# Designing a minibinder for 3-deoxy-manno-octulosonate cytidylyltransferase

The target is 3-deoxy-manno-octulosonate cytidylyltransferase from Wigglesworthia glossinidia brevipalpis.

Target sequence: MEFIVIIPARFFSKRFPKKPLININGKPMIIHTIENAKKSGASRVIVVTDNNEIYSLVNKNGIEVLLTKKEYNSGTERLIEAIEKFKIKDNQIIVNLQVDEPFLNSDNIFNVAKKLKEKNLIVSTLAIPILNKKEIFDKNIVKVVIDINGYALYFSRSVIPWCENYNSYYIKNNFLKHVGIYAYYAKFVRLYSNYNSSKLEKMENLEQLRILWYGKRIYVSVENIKNCFSINTPSDMLNIKSF

Starting binder, the first template: MRIRSNGPLTPEEIREIERIVDDHPFDPNDPMSMIRALRRLFGDNEARLRAAVDIAWDRPFGRR

A model of the two together, with the target as the first chain:
Amino acid sequence: MEFIVIIPARFFSKRFPKKPLININGKPMIIHTIENAKKSGASRVIVVTDNNEIYSLVNKNGIEVLLTKKEYNSGTERLIEAIEKFKIKDNQIIVNLQVDEPFLNSDNIFNVAKKLKEKNLIVSTLAIPILNKKEIFDKNIVKVVIDINGYALYFSRSVIPWCENYNSYYIKNNFLKHVGIYAYYAKFVRLYSNYNSSKLEKMENLEQLRILWYGKRIYVSVENIKNCFSINTPSDMLNIKSF
Amino acid sequence: MRIRSNGPLTPEEIREIERIVDDHPFDPNDPMSMIRALRRLFGDNEARLRAAVDIAWDRPFGRR
């Protein structure tokens, strides 16, 4: 199975300026993400960025990188830069790996792509059971609700599903946090890029809601992943042991 | 001297955080300098330390 990993990397973030460049254990955050993508068995790893400093760093490390100042409404739209530049075929599997997942291991990256092909999916993504009550109420942690077949019903920064009581058993069995990785065919990225931004995706600030808005399904693999956390805010760095 | 209170950060705590940021300018190659200084102030109170780190980090980029 052949797949390409594309890493959209923006410099500016209101909550965490310069995030991709922050040194973690002797390497910039984006380099950790790139290394995990390379170890996954991807045939290519391509970074798309709006920032000269990120571009120079990635290029110096011998990784394919594209610099563009075009404004996009989502990170998924930014993938089109690599698809068009390298004339990537419609049937090519693309893994969109967000830079804020530097600890997502190579097996998870491979498995998201594998699931897309094995189940003939349009979109494949990943979620982890929530074990900590604080995470349910954290607006930086995206909650996902799935149907019996594993397809997303909704994603939200709000608490979903609603429940009357939040005990440890109920939380463990009913709440999922979304992980910022997607697999789809290049054909679908082209389709997505032609969709207008939706009201829900703007309200929630969640790009995947455009997919649901246009009636396309997202398959969610649920995995028990140790030590996997996103870096969304500076204080999330305190979850890293060496910090 | 450590400040050991629960609840929102006080104006005094915020002023001390700003002083620490002035003494430990942000460096993406050594983010630990500022974090170590904040940990000395808030050490046992993880929730307040996390709040302090977020405030300290925002100052170099978000305000003039």

Every structure and binding outcome here is computed rather than measured.

1. Is predicted binding lower or higher after P31L, in the binder's second helix, where Pro31 rests on target Phe243? Neither; it is essentially the same, so the template stays. The binder shifts, and Leu31 reaches target Phe16, Ile22, Pro234 and Met237, while a backbone hydrogen bond to target Asn23 disappears. The gains and losses may cancel.

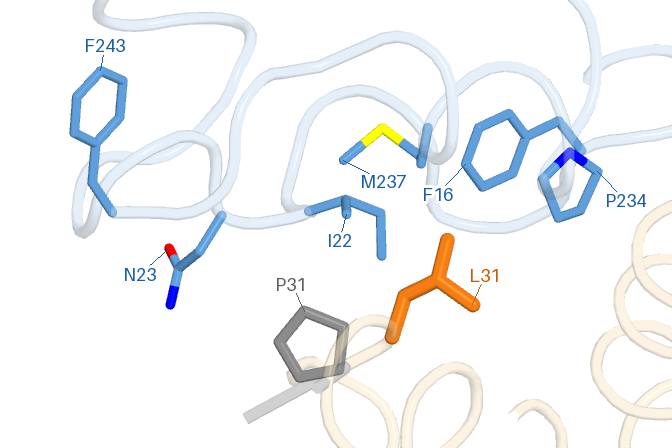
P31L near target Phe16, Ile22, Pro234 and Phe243, with the old side chain gray, the new one orange and target residues blue. Here and below, any dashes link polar atoms that lie close in one sampled model; the description keeps to bonds found in a majority of the models.

2. Arg59, in the binder's third helix, has no steady contact with the target. Does the R59Y design bind less or more avidly than the template? About equally, by prediction, and it is set aside. Tyr59 finds no partner either, which probably explains why trading a charge for a ring matters so little.

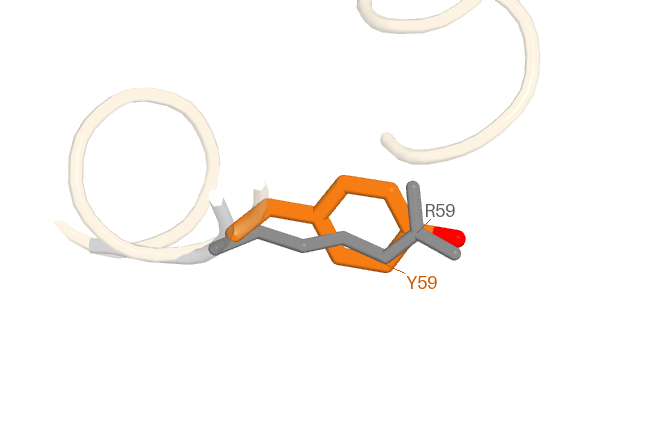
R59Y, with no target residue near enough to draw.

3. Binder Met32 touches target Phe243, binder Arg39 grazes target Leu238 and Phe243, and binder Trp57 lies against target Phe16, Ile22, Pro234 and Met237. Is M32V+R39L+W57Y beneficial? No, it is predicted to be detrimental and is dropped. The binder cannot be placed reliably. Tyrosine may cover that hydrophobic patch less well than tryptophan, though any of the changes could be responsible.

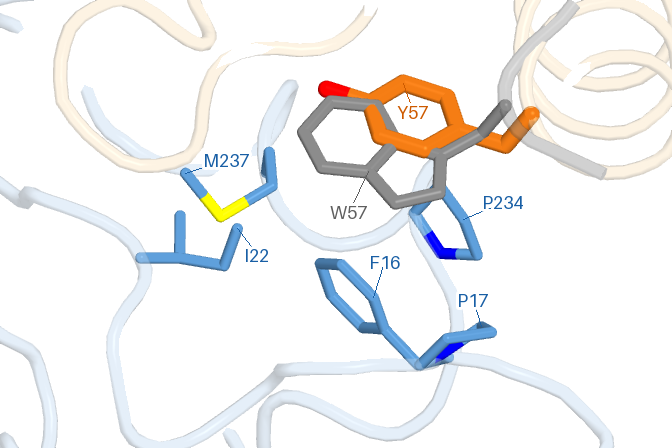
W57Y beside target Phe16, Pro17, Ile22, Pro234 and Met237.

4. What does M32Y, replacing the methionine against target Phe243, do to binding strength? Computed strength is about the same, and the template stands. Tyr32 keeps that contact, touches target Ser242 and hydrogen-bonds to the backbone of target Asn25. Binder Trp57 and Phe61 lose some packing, perhaps offsetting the gain.

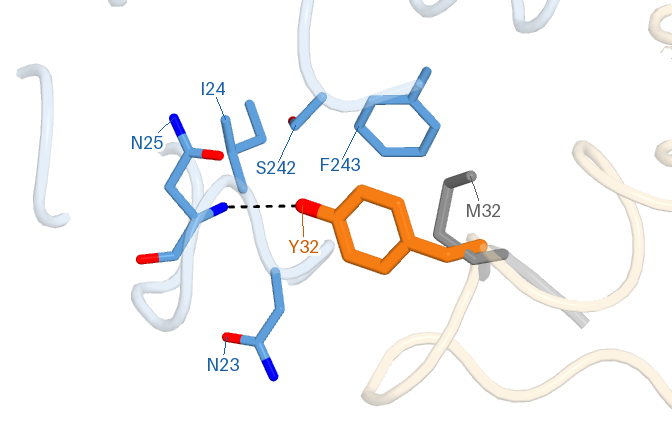
M32Y near target Asn25, Ser242 and Phe243.

5. Binder Met32 meets target Phe243, binder Arg40 has no steady partner, and binder Phe61 leans on target Pro17 and Lys18. Is binding impaired by M32R+R40P+F61M? Yes, modelled binding is impaired, with no dependable pose, and the changes are discarded. Proline may disrupt the second helix, or the ring at position 61 may be missed.

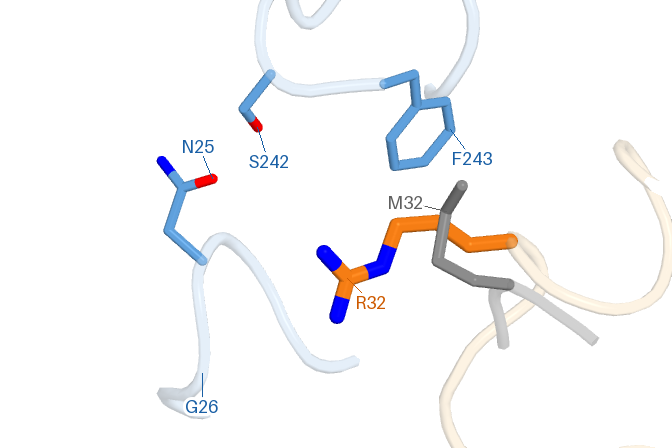
M32R near target Asn25, Gly26, Ser242 and Phe243.

6. In the binder's loop, Pro28 touches target Ile22 and shares a backbone hydrogen bond with target Asn23. Binder Met32 sits on target Phe243, while binder Ala47 has no steady contact. Is binding lower or higher after P28S+M32R+A47E? Higher, by prediction, and this becomes the template. Ser28 only brushes Asn23, binder Asn29 takes over the backbone bond, and Arg32 still meets Phe243. The loop may settle better without proline, but no change can be credited alone.

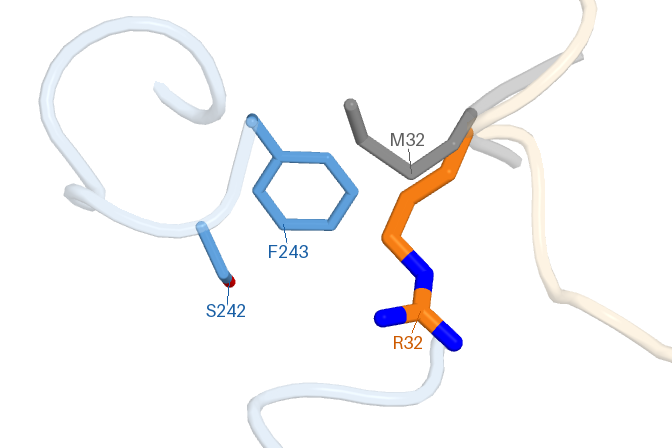
M32R beside target Ser242 and Phe243.

7. Ser33, in the binder's second helix, makes no lasting target contact. Does the S33G design bind less or more avidly? More avidly in the model, so Gly33 joins the template. Glycine has no partner either, but binder Pro31 now reaches target Ile22, binder Ile35 meets target Met237, and the backbone of binder Phe26 hydrogen-bonds to target Lys18. Added flexibility may let these neighbours adjust.

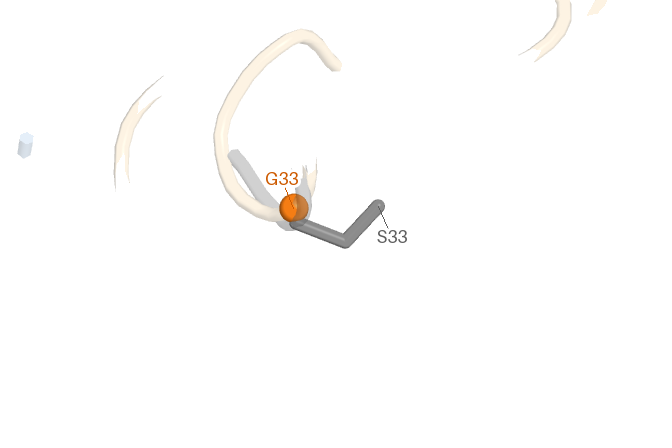
S33G, with no target residue within drawing range.

8. Binder Asp30 skims target Asn23, binder Ile35 nestles against target Met237 and Phe243, and binder Asp54 hydrogen-bonds to the side chain and backbone of target Ser235. Does D30L+I35F+D54Y help engage the target? No, it is predicted to be highly detrimental and is rejected. No trustworthy pose emerges. Tyrosine probably cannot reproduce the aspartate's bonds, and phenylalanine may crowd position 35.

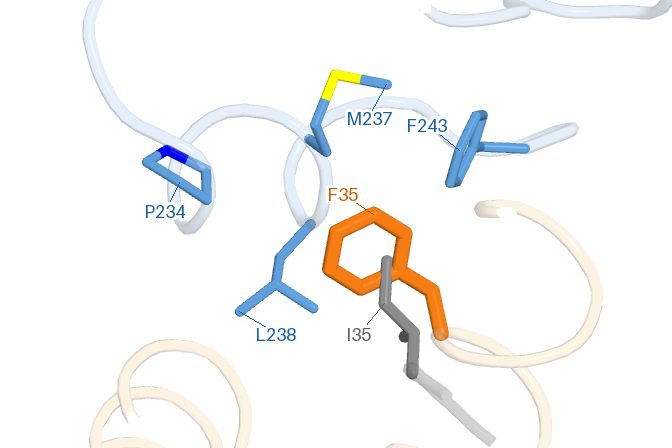
I35F near target Pro234, Met237, Leu238 and Phe243.

9. Binder Asn29 hydrogen-bonds to target Lys18 and Asn23 and touches target Leu21. Binder Phe61 covers target Pro17 and Lys18, while the binder's terminal Arg64 has no steady partner. What is the impact of N29T+F61Q+R64Q? Predicted binding strength decreases, and the template stays. Thr29 keeps only the backbone bond to Asn23, and Gln61 loses the ring's packing. Either loss could contribute.

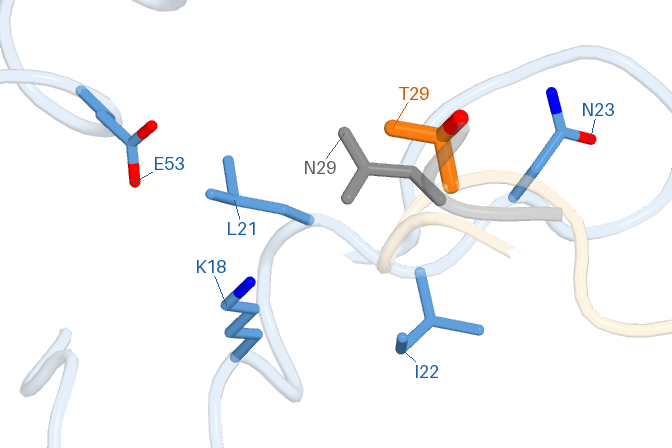
N29T beside target Lys18, Leu21 and Asn23.

10. Binder Arg2 has no steady contact, binder Asn29 engages target Lys18, Leu21 and Asn23, and binder Pro31 touches target Ile22, Met237 and Phe243. Does R2P+N29T+P31L impair binding? Yes, computed binding is impaired, and the design is dropped. Thr29 lacks the bond to Lys18, and Leu31 holds only Ile22. That thinner interface may be the cause, though the new proline could also disturb the binder's fold.

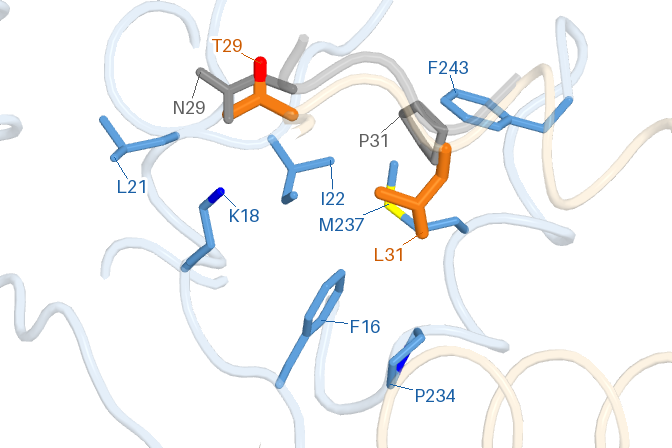
N29T+P31L near target Lys18, Leu21, Ile22, Met237 and Phe243.

11. Binder Leu49 and Arg50 both press on target Leu238, and Arg50 also hydrogen-bonds to target Ser235 and Asn239; binder Arg64 has no steady partner. Is binding lower or higher after L49K+R50L+R64W? Much lower, by prediction, so nothing is kept. The binder's placement becomes uncertain. Likely costs include putting a charge against a leucine and removing Arg50's hydrogen bonds.

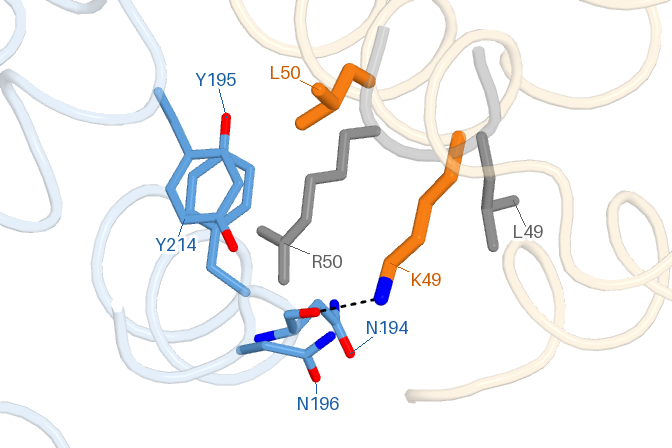
L49K+R50L with the old binder laid onto the new pose, near target Asn194, Tyr195, Asn196 and Tyr214.

12. Binder Ile35 contacts target Met237 and Phe243, binder Arg39 hydrogen-bonds to that phenylalanine's backbone, and binder Arg64 is unengaged. Does the I35M+R39V+R64D design bind less or more avidly? Far less avidly in the model, and it is discarded. There is no reliable pose to inspect, but valine cannot supply the arginine's bond, and flexible methionine may fit less snugly than isoleucine.

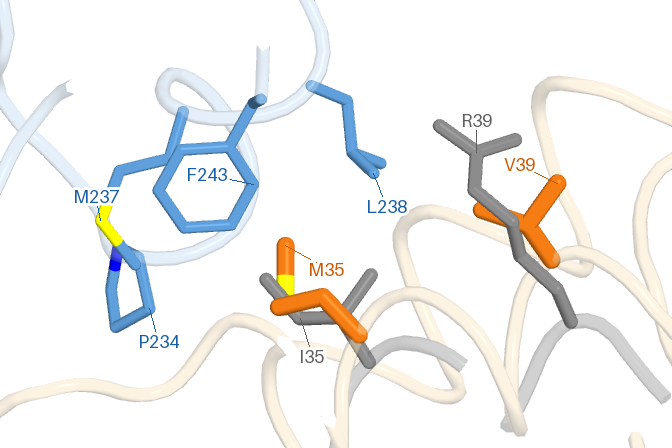
I35M+R39V near target Pro234, Met237, Leu238 and Phe243.

13. Along the binder's third helix, Val53 touches target Pro234, Ser235 and Leu238, Asp54 bonds to target Ser235, and Phe61 meets target Pro17 and Lys18. Can V53Q+D54F+F61V be considered beneficial? No, the predicted harm is large, and the template stands. No convincing pose is found. Making a hydrophobic contact polar and a polar contact hydrophobic plausibly mismatches this surface.

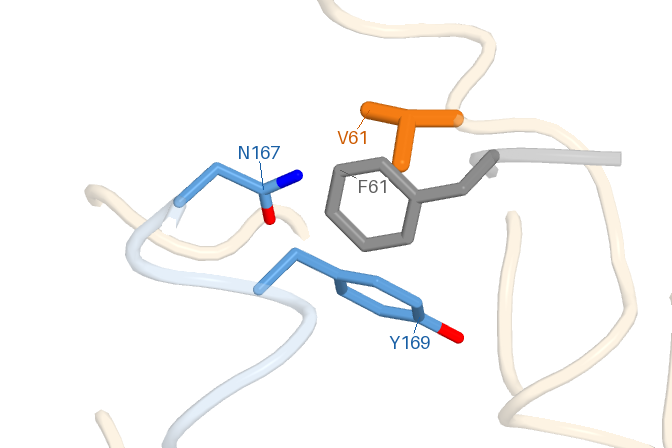
F61V with the old binder overlaid on the new pose, near target Asn167 and Tyr169.

14. How does P31L alone affect the current template, where Pro31 touches target Ile22, Met237 and Phe243? Expected binding strength is essentially unaffected, so proline stays. Leu31 trades Phe243 for target Pro234, and the hydrogen bonding to target Lys18 moves from binder Phe26 to Ser28. It looks like an even exchange.

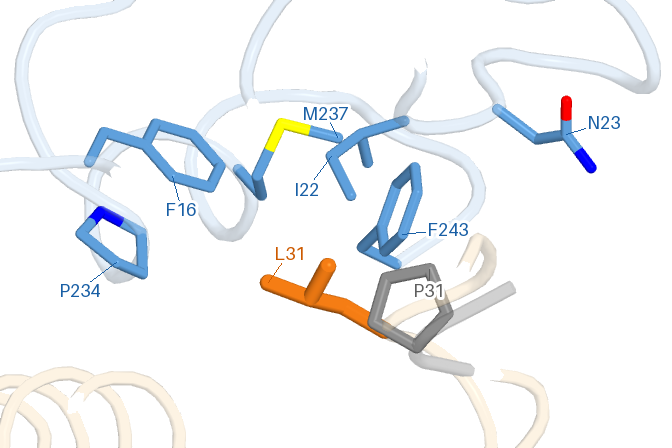
P31L beside target Ile22, Pro234, Met237 and Phe243.

15. Is binding impaired by E46G, which removes a third-helix glutamate that only grazes target Leu238? No, it is predicted to be preserved, though the change is not adopted. Gly46 has no steady contact, and binder Asn45 now touches Leu238. The glutamate apparently contributes little.

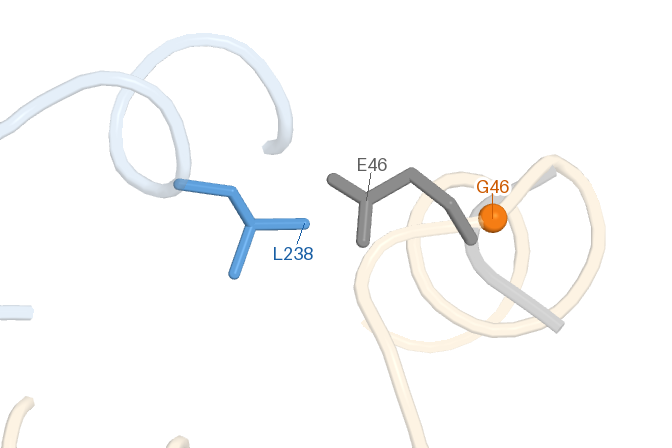
E46G near target Leu238.

16. Binder Asn29 engages target Lys18, Leu21 and Asn23, and binder Arg32 meets target Phe243. Binder Trp57 spans target Phe16, Pro17, Ile22, Pro234 and Met237, also hydrogen-bonding to the Pro17 backbone. Is binding lower or higher after N29L+R32Y+W57S? Lower, as computed, and the template stays. The binder shifts: Leu29 loses contact, Ser57 retains only Pro234, and Tyr32 moves onto much of the tryptophan's former patch. It seems an incomplete substitute.

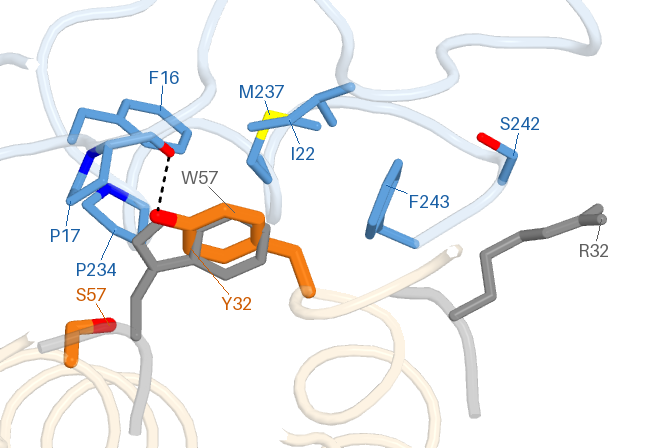
R32Y+W57S near target Phe16, Pro17, Ile22, Pro234 and Phe243.

17. Binder Asp27 brushes target Lys18, binder Asn29 bonds to that lysine while meeting target Leu21 and Asn23, and binder Arg64 has no steady partner. Does the D27S+N29T+R64Q design bind less or more avidly? Less avidly, by prediction, and it is dropped. Thr29 keeps Leu21 and Asn23, but both it and binder Phe26 lack the earlier bonds to Lys18, which may loosen the loop.

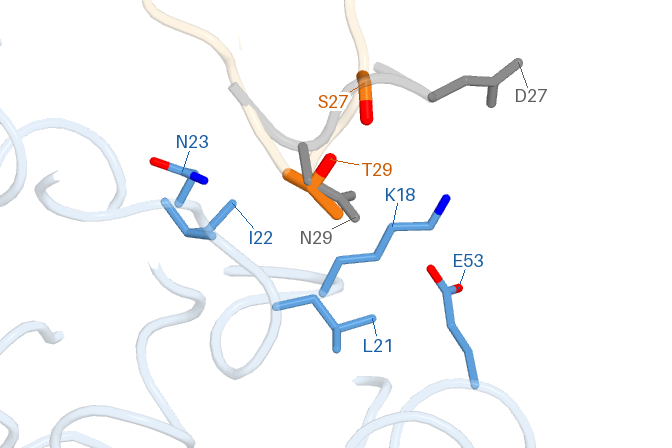
D27S+N29T beside target Lys18, Leu21 and Asn23.

18. Binder Arg50 lies against target Ser235 and Leu238 and hydrogen-bonds to target Asn239 and the Ser235 backbone. Is R50F beneficial? No, it is detrimental in the model, so arginine stays. Phe50 preserves the packing but cannot make the hydrogen bonds, suggesting that the arginine's polar tip matters here.

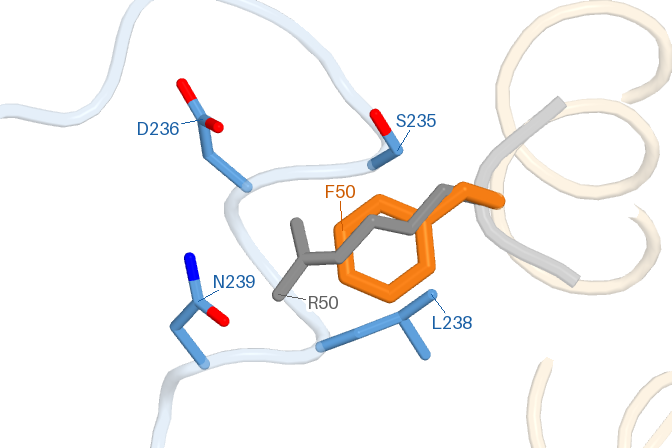
R50F beside target Ser235, Asp236, Leu238 and Asn239.

19. Binder Asn29 contacts target Lys18, Leu21 and Asn23, binder Pro31 touches target Ile22, Met237 and Phe243, and Pro60 in the binder's third helix has no steady partner. What is the impact of N29T+P31L+P60F? Predicted binding strength increases greatly, and this becomes the template. Thr29 keeps the Asn23 backbone bond, and Leu31 meets target Ile22 and Pro234. Binder Ser28 hydrogen-bonds to Lys18, and binder Glu47 forms a salt bridge with target Lys134. Phe60 has no steady target contact, so the contacts explain the gain only partly. Since N29T+P31L fares worse alongside R2P, the third change seems to matter, and removing Pro60 may help the helix settle.

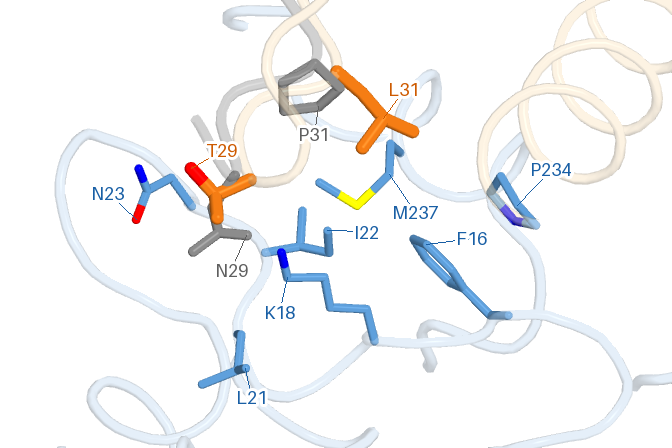
N29T+P31L near target Lys18, Ile22, Asn23 and Pro234.

That design is the best overall, predicted to bind far better than the start. It carries P28S+N29T+P31L+M32R+S33G+A47E+P60F.

Final sequence: MRIRSNGPLTPEEIREIERIVDDHPFDSTDLRGMIRALRRLFGDNEERLRAAVDIAWDRFFGRR

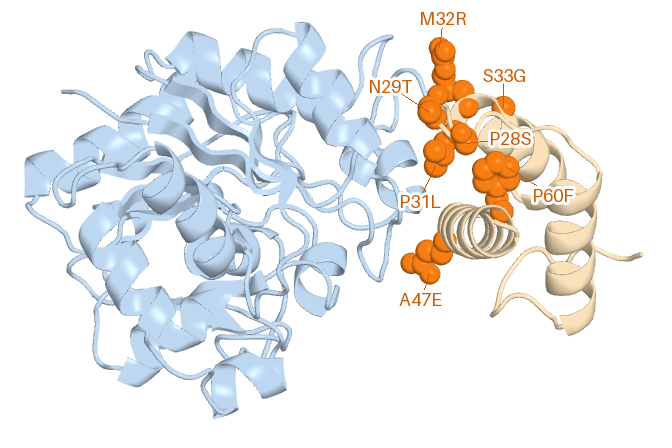
The final complex, with the target pale blue, the binder pale orange and side chains that differ from the start as orange spheres.

The predictions favor a binder that covers the target's hydrophobic surface around Phe16, Ile22, Pro234, Leu238 and Phe243. On the binder, that means a large aromatic at 57, another ring at 61, and aliphatic side chains at 35, 49 and 53, although these positions are only ever changed alongside others. Position 31 accepts proline or leucine, and 32 tolerates methionine, tyrosine or arginine.

Around that core, the predictions favor polar partners: binder Arg50 and Asp54 at target Ser235, binder Arg39 at the target's Phe243 backbone, and perhaps an acid at 47 facing target Lys134. The binder's loop does best when it hydrogen-bonds to target Lys18 and the Asn23 backbone. Positions without target contacts count too, with glycine favored at 33 and possibly phenylalanine at 60. The predictions disfavor replacing Arg50 with a hydrophobe, and combinations that shrink Trp57, put a ring at 54, make 49 or 53 polar, or introduce new prolines.